Client: The site has a tyrosine on a strand, next to a helix. The target is the bacterial propanediol utilization protein PduA: MGNAIGFVETRGLTAAIEAADAMVKAANVRIIEYRVVGSGLVNITVQGDVAAVKAAVDAGVAAAQKVGEIVSFNVIPRPHEEMLKVIPVI
My starting nanobody is: EVQLVESGGGLVQPGRSLTLSCAASGFTDGILFMGWYRQAPGKQRELVAAIARGGTEYADSVKGRFTISRDNAKNSIYLQMNSLRPEDTALYYCAALRLFEKDLTMYWGQGTQVTVSS

Predicted structure:
């Protein structure tokens, strides 16, 4: 598993679910965070090789835009090690 | 397999309270969020409240009246419904989004009826 990180932030859970589904199906990435941020915002963060993360974010944005609003998205190819300590807790 | 069992629905007068419960069994790992949806006759199913890492989300129509909470030890969520109104009448579904390997699946309970009427 690579160390690149990508995220997609949506308004509302419906768009977030579509983004997450598309992201994990499009490339070899894993979800490391699925967080309700507040005020209707949801953040999905994935980790993997930089190419996989880029593909996943592209797919997630495309899927989420069909059903809702994308607030932000990005890919961090070489995240600082403190960022890699993000652990999903459900 | 994941099973969601709701309880706590019923008939109540306007202004009263109910607590809904939902217990998840089967696969407890990989649940990204749990929540409550409702569907009134002739209307689309809508999100009522959800709980996930980082916080909770509520539909505007229930903010300040409903509270979702989670008991991680029992893998259960609850919906405290205060100041109930006739428009809250609906079939309430517990839902959970699970990630297993690369499959995202939404699981649904059978629903519990809440009726708010004089």
């Amino acid at each position: 598993m690579g160390n690149a990180i990508g995220f997609v932030e949506t308004r509302g859970l419906t768009a977030a679910i579509e983004a997450a589904d598309a992201m994990v199906k499009a490339a070899n990435v894993r979800i490391i965070e699925y967080r309700v941020v507040g005020s209707g915002l949801v953040n999905i963060t994935v980790q993997g090789d930089v190419a996989a993360v880029k593909a996943a974010v592209d797919a997630g944005v495309a899927a989420a835009q069909k059903v809702g609003e994308i607030v932000s998205f990005n890919v961090i190819p070489r995240p600082h090690e403190e960022m890699l300590k993000v652990i999903p807790v459900i | 397999e994941v099973q969601l069992v709701e309880s706590g629905g019923g008939l109540v007068q306007p202004g009263r309270s109910l607590t809904l419960s939902c217990a998840a069994s089967g696969f407890t790992d990989g649940i990204l969020f749990m929540g409550w949806y409702r569907q009134a006759p002739g209307k689309q199913r809508e999100l009522v409240a959800a709980i996930a890492r980082g916080g909770t989300e509520y539909a505007d129509s229930v903010k300040g009246r409903f509270t979702i909470s989670r008991d991680n030890a029992k893998n259960s969520i609850y919906l405290q419904m205060n100041s109930l109104r006739p428009e809250d009448t609906a079939l309430y579904y517990c839902a959970a989004l699970r990630l297993f390997e690369k499959d995202l699946t939404m699981y649904w309970g059978q629903g519990t009826q809440v009726t708010v009427s004089s």

Consultant: That is target Y34, contacted by binder L32, F33 and L97. Numbering runs sequentially along each chain, with no antibody scheme. All structures and binding changes here are computed, not measured in a lab.

Client: How does the first trial, L32V with G55V, look for binding?

Consultant: Poor; predicted binding deteriorates. Binder L32 in CDR1 rests against target Y34, and G55 in CDR2 grazes target V36. The variant has no reliable placement, so lost reach and crowding are only possible explanations.

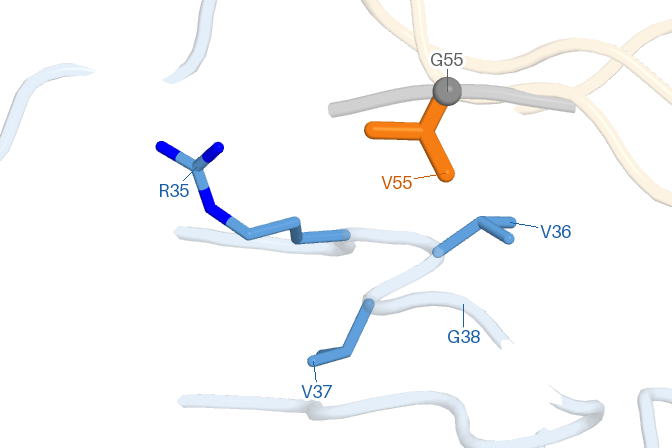
G55V laid onto the earlier pose near target R35, V36 and V37, with the old side chain gray, the new orange and the target blue. Throughout, dashed lines are the polar contacts of just the one model drawn; the text follows the consensus of the predictions, so the two can differ.

Client: Are I31Y, G54E and K102W an upgrade over the working design?

Consultant: No, a predicted downgrade. Binder I31 originally meets target I90, G54 skims target R35 and V36, and K102 in CDR3 hydrogen-bonds to the backbone of target V24 and A27. Tryptophan may not replace those bonds, but the new contacts are uncertain.

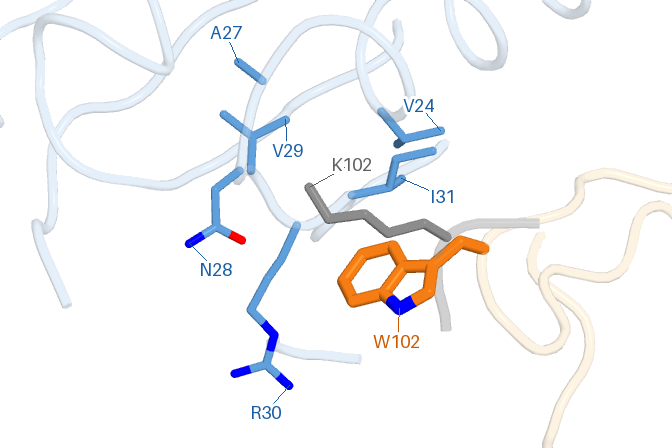
K102W beside target V24, A27 and N28.

Client: Any binding benefit from F33M with G55L?

Consultant: None. The pair is a predicted liability. Binder F33 lies against target L13, I17 and Y34, a hydrophobic patch suited to a ring. Methionine may fill it less well, or leucine may crowd target V36; no dependable pose settles it.

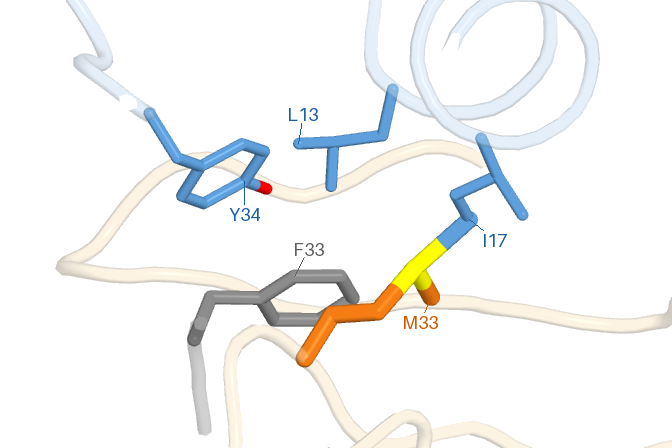
F33M among target L13, I17 and Y34.

Client: How would binding shift with T56A and E101R?

Consultant: It is expected to stay about level, so the working design stands. Binder position 56 brushes target V36 either way, and 101 has no lasting contact. Binder I31 and R70 lose their packing against target I90, apparently at little cost.

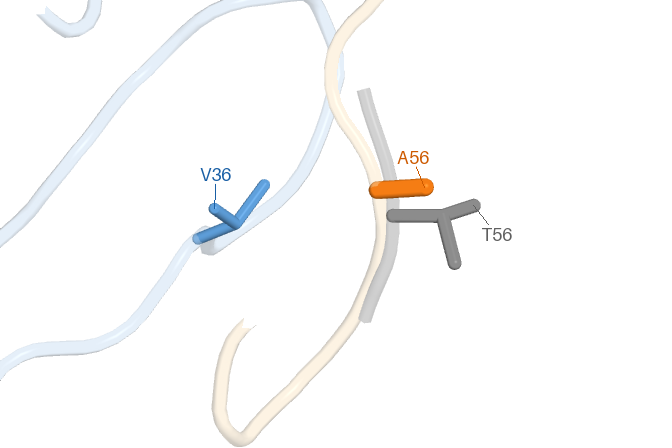
T56A next to target V36.

Client: Is binding lost with G54W and K102N?

Consultant: Yes, predicted binding declines, and the placement becomes unclear. Tryptophan may be too bulky near target R35 and V36, while asparagine may fall short of the target backbone that lysine reaches.

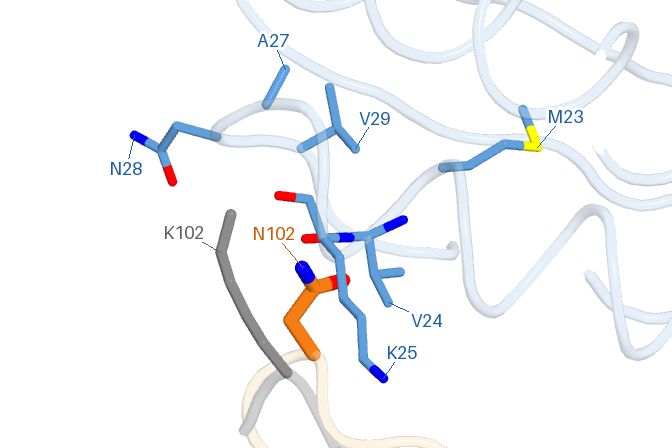
K102N laid onto the earlier pose near target V24 and A27.

Client: How do L32H and G54T look?

Consultant: Poor; modelled binding worsens. A more polar ring replaces the leucine against target Y34, and a branched residue replaces a flexible CDR2 glycine. Without a trustworthy pose, I can't separate their effects.

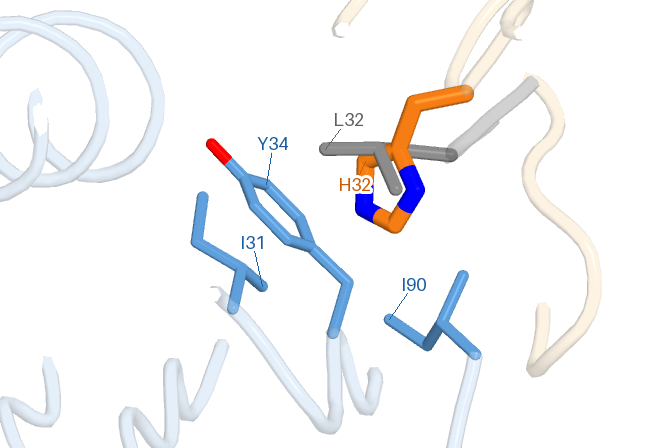
L32H with target I31, Y34 and I90.

Client: Is T56P with L104R an upgrade?

Consultant: No, it's a computed downgrade, with no settled pose. Binder L104 in CDR3 sits against A20 and D21 of the target helix. Arginine could in principle pair with that aspartate but may pack poorly, and proline could distort CDR2 near target V36.

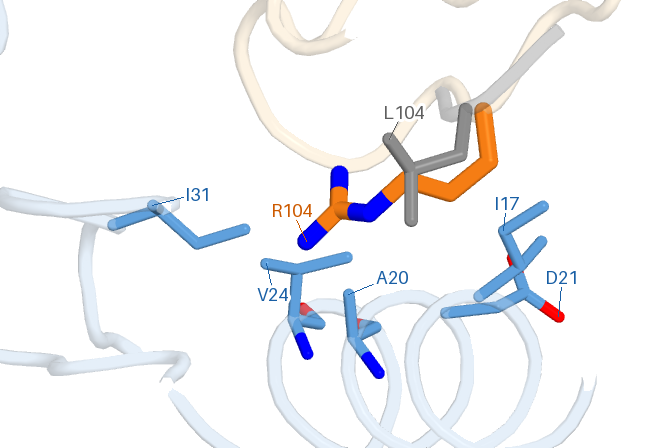
L104R laid onto the earlier pose by target A20 and D21.

Client: Any benefit from G30N and T56V?

Consultant: Yes, a predicted benefit, and both enter the working design. Binder position 30 goes from no stable contact to grazing target V89, while V56 skims target V36 as threonine did. Such light contacts don't explain the gain.

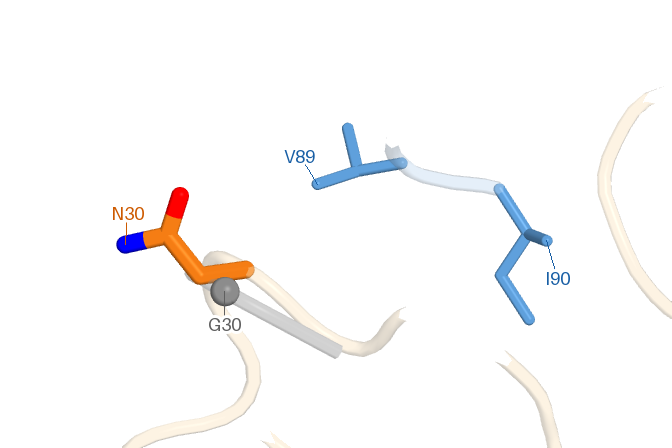
G30N near target V89 and I90.

Client: How would binding shift if the binder took on L99Y and K102R?

Consultant: It is predicted to strengthen, so both carry forward. Where leucine met only target I31, Y99 lies against target V24, R30 and I31 and hydrogen-bonds to that isoleucine's backbone. R102 trades lysine's backbone bonds for a hydrogen bond to target N28. Either change could be responsible. Meanwhile, target I90 gains binder L32 as a partner and loses binder I31, M34 and R70.

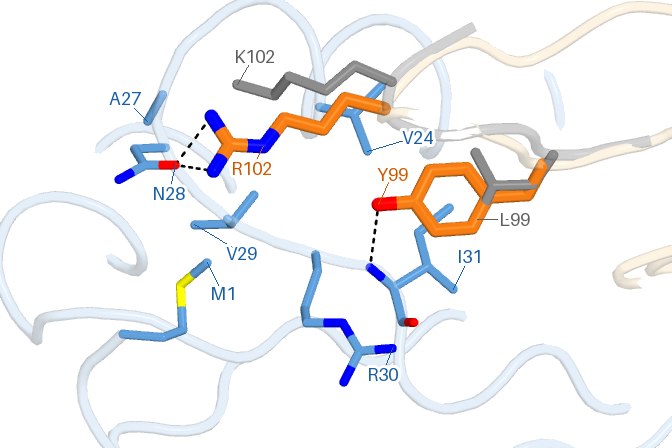
K102R and L99Y with target V24, N28, R30 and I31.

Client: Is binding lost with A52S, Y99L and L104I?

Consultant: Yes, predicted binding falls steeply, leaving no credible pose. Leucine lacks the hydroxyl for Y99's bond to target I31. Isoleucine may also fit differently against target A20, D21 and I31, and serine adds polarity where binder A52 grazes target V36.

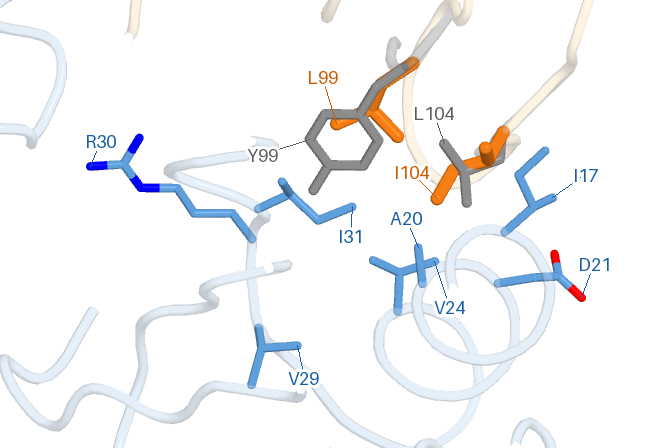
L104I and Y99L by target A20, D21 and I31.

Client: How do R53G, G55L and Y99W look?

Consultant: Very poor; computed binding deteriorates sharply, and the new contacts are unclear. Binder R53 forms a salt bridge with target E33, leans on target R35 despite their like charges, and bonds backbone to backbone with target V36. Glycine removes that side chain and may loosen the loop. Leucine adds bulk nearby, and tryptophan lacks Y99's hydroxyl.

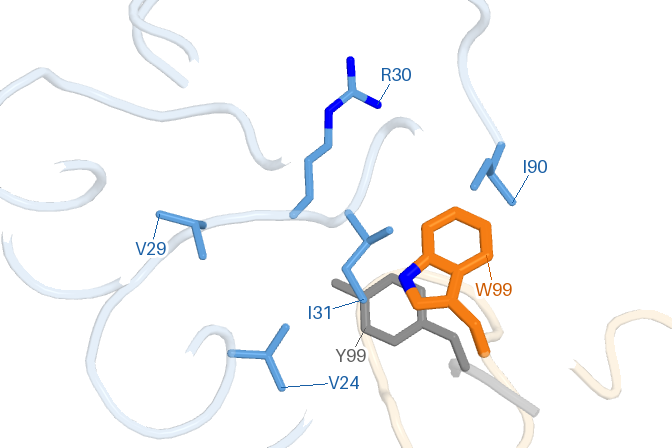
Y99W near target V24, R30 and I31.

Client: Are N30G, E101R and L104Y an upgrade?

Consultant: Yes, a predicted upgrade, and the working design takes all three. Y104 keeps leucine's contacts with target A20, D21 and I31, adds packing against target I17, and hydrogen-bonds to that residue's backbone and to target Y34. It seems the likeliest contributor, though it isn't isolated: binder G30 only brushes target I90, and 101 still has no steady partner. Binder Y99 loses touch with target V24.

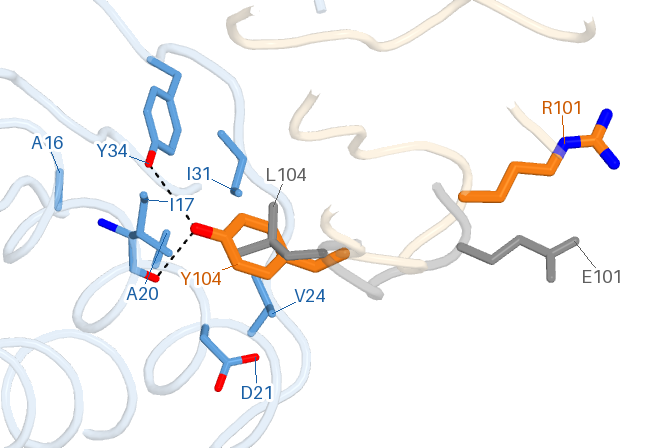
L104Y and E101R, with target I17, A20, D21 and Y34.

Client: Any benefit from G54T and R102Y?

Consultant: None; they're a large predicted liability. T54 now packs against target R35 and bonds to the backbone of target V36, but binder R53 loses its own versions of both contacts. Y102 meets target M1 and R30, giving up the bond to target N28. The new contacts appear to displace more useful ones.

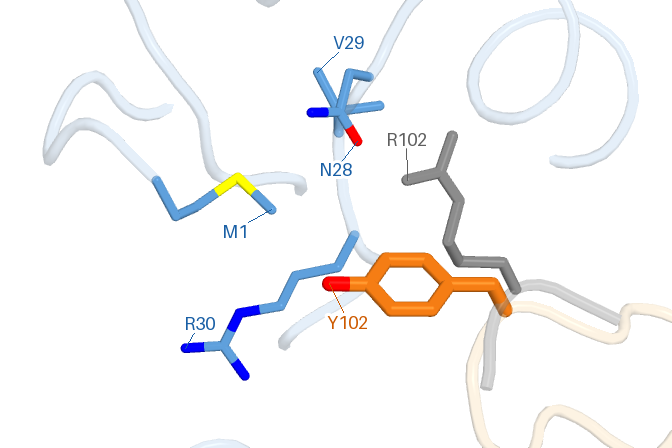
R102Y beside target M1, N28 and R30.

Client: How would binding shift with R53E and G55S?

Consultant: It is expected to weaken greatly. In the working design, R53 lies against target R35 and V89 and keeps its backbone bond to target V36, which G55 skims. Glutamate might seem a natural partner for target R35, yet no convincing pose emerges. Arginine's packing or glycine's flexibility may matter more than the like charges do.

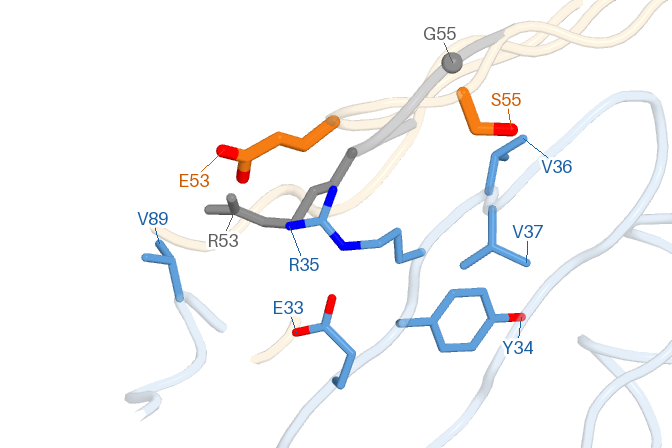
R53E and G55S laid onto the earlier pose near target E33, R35 and V36.

Client: Is binding lost with Y99L and Y104L?

Consultant: Yes, modelled binding declines heavily. L99 retains only target I31, and L104 only target A20 and D21. The tyrosines' hydrogen bonds vanish, as does binder E57's bond to the backbone of target L13. Binder F33 regains target Y34 and R102 bonds to the backbone of target V24, without compensating. This trial supports the tyrosines as a pair.

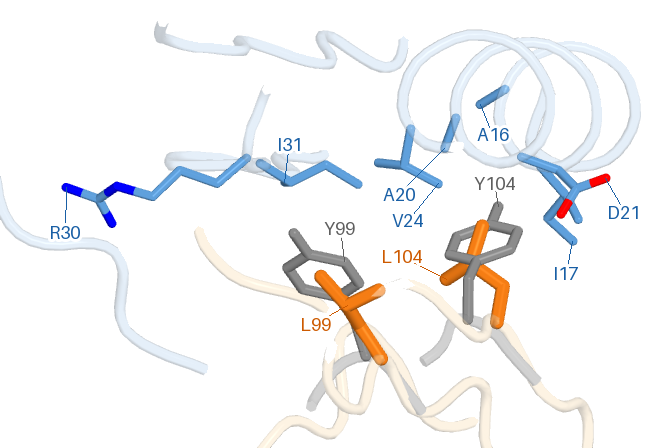
Y104L and Y99L with target I17, A20, D21 and I31.

Client: How do F33M, R53N and G54F look?

Consultant: Very poor; predicted binding drops far, with no secure placement. The changes remove the ring against target L13 and I17, shorten the side chain along target R35 and V89, and add bulk near target V36. Any could contribute.

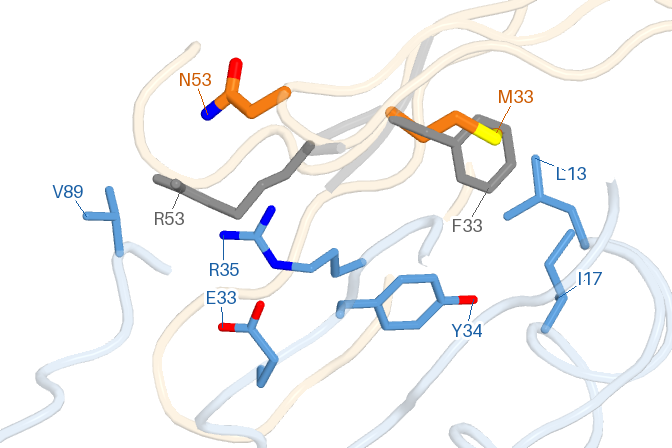
F33M and R53N laid onto the earlier pose by target L13, I17 and R35.

Client: Which design comes out best?

Consultant: The one carrying T56V, L99Y, E101R, K102R and L104Y, predicted to bind far better than the start, with a confidently modelled interface: EVQLVESGGGLVQPGRSLTLSCAASGFTDGILFMGWYRQAPGKQRELVAAIARGGVEYADSVKGRFTISRDNAKNSIYLQMNSLRPEDTALYYCAALRYFRRDYTMYWGQGTQVTVSS

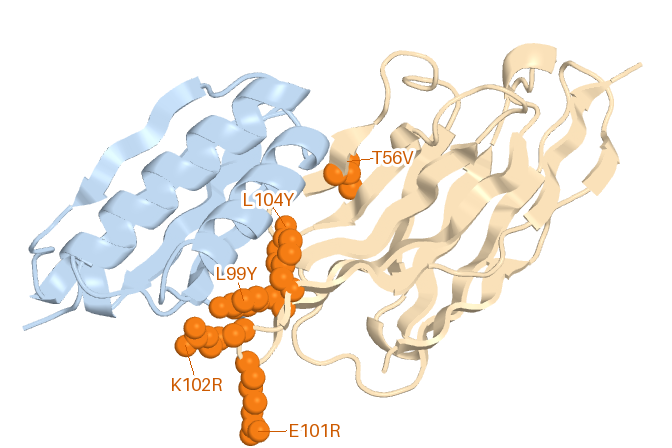
The final complex, with the target pale blue, the binder pale orange and side chains that differ from the start as orange spheres.

Client: So what does this target want from a binder?

Consultant: The predictions favor CDR3 side chains that both pack and hydrogen-bond: tyrosine at 99 against target R30 and I31, and tyrosine at 104 between the target helix and Y34. Arginine at 102 supplies a polar link to target N28. Hydrophobic binder L32 and L97 cover target Y34, while F33 and framework L47 join E57 around target L13. In CDR2, they favor arginine at 53 along the target strand, followed by glycines at 54 and 55.

They argue against shrinking both tyrosines to leucine, or replacing binder L32, F33, R53 or those glycines, although such changes always come with others. Binder positions 30 and 101 look more forgiving, as does 56, with caution over proline.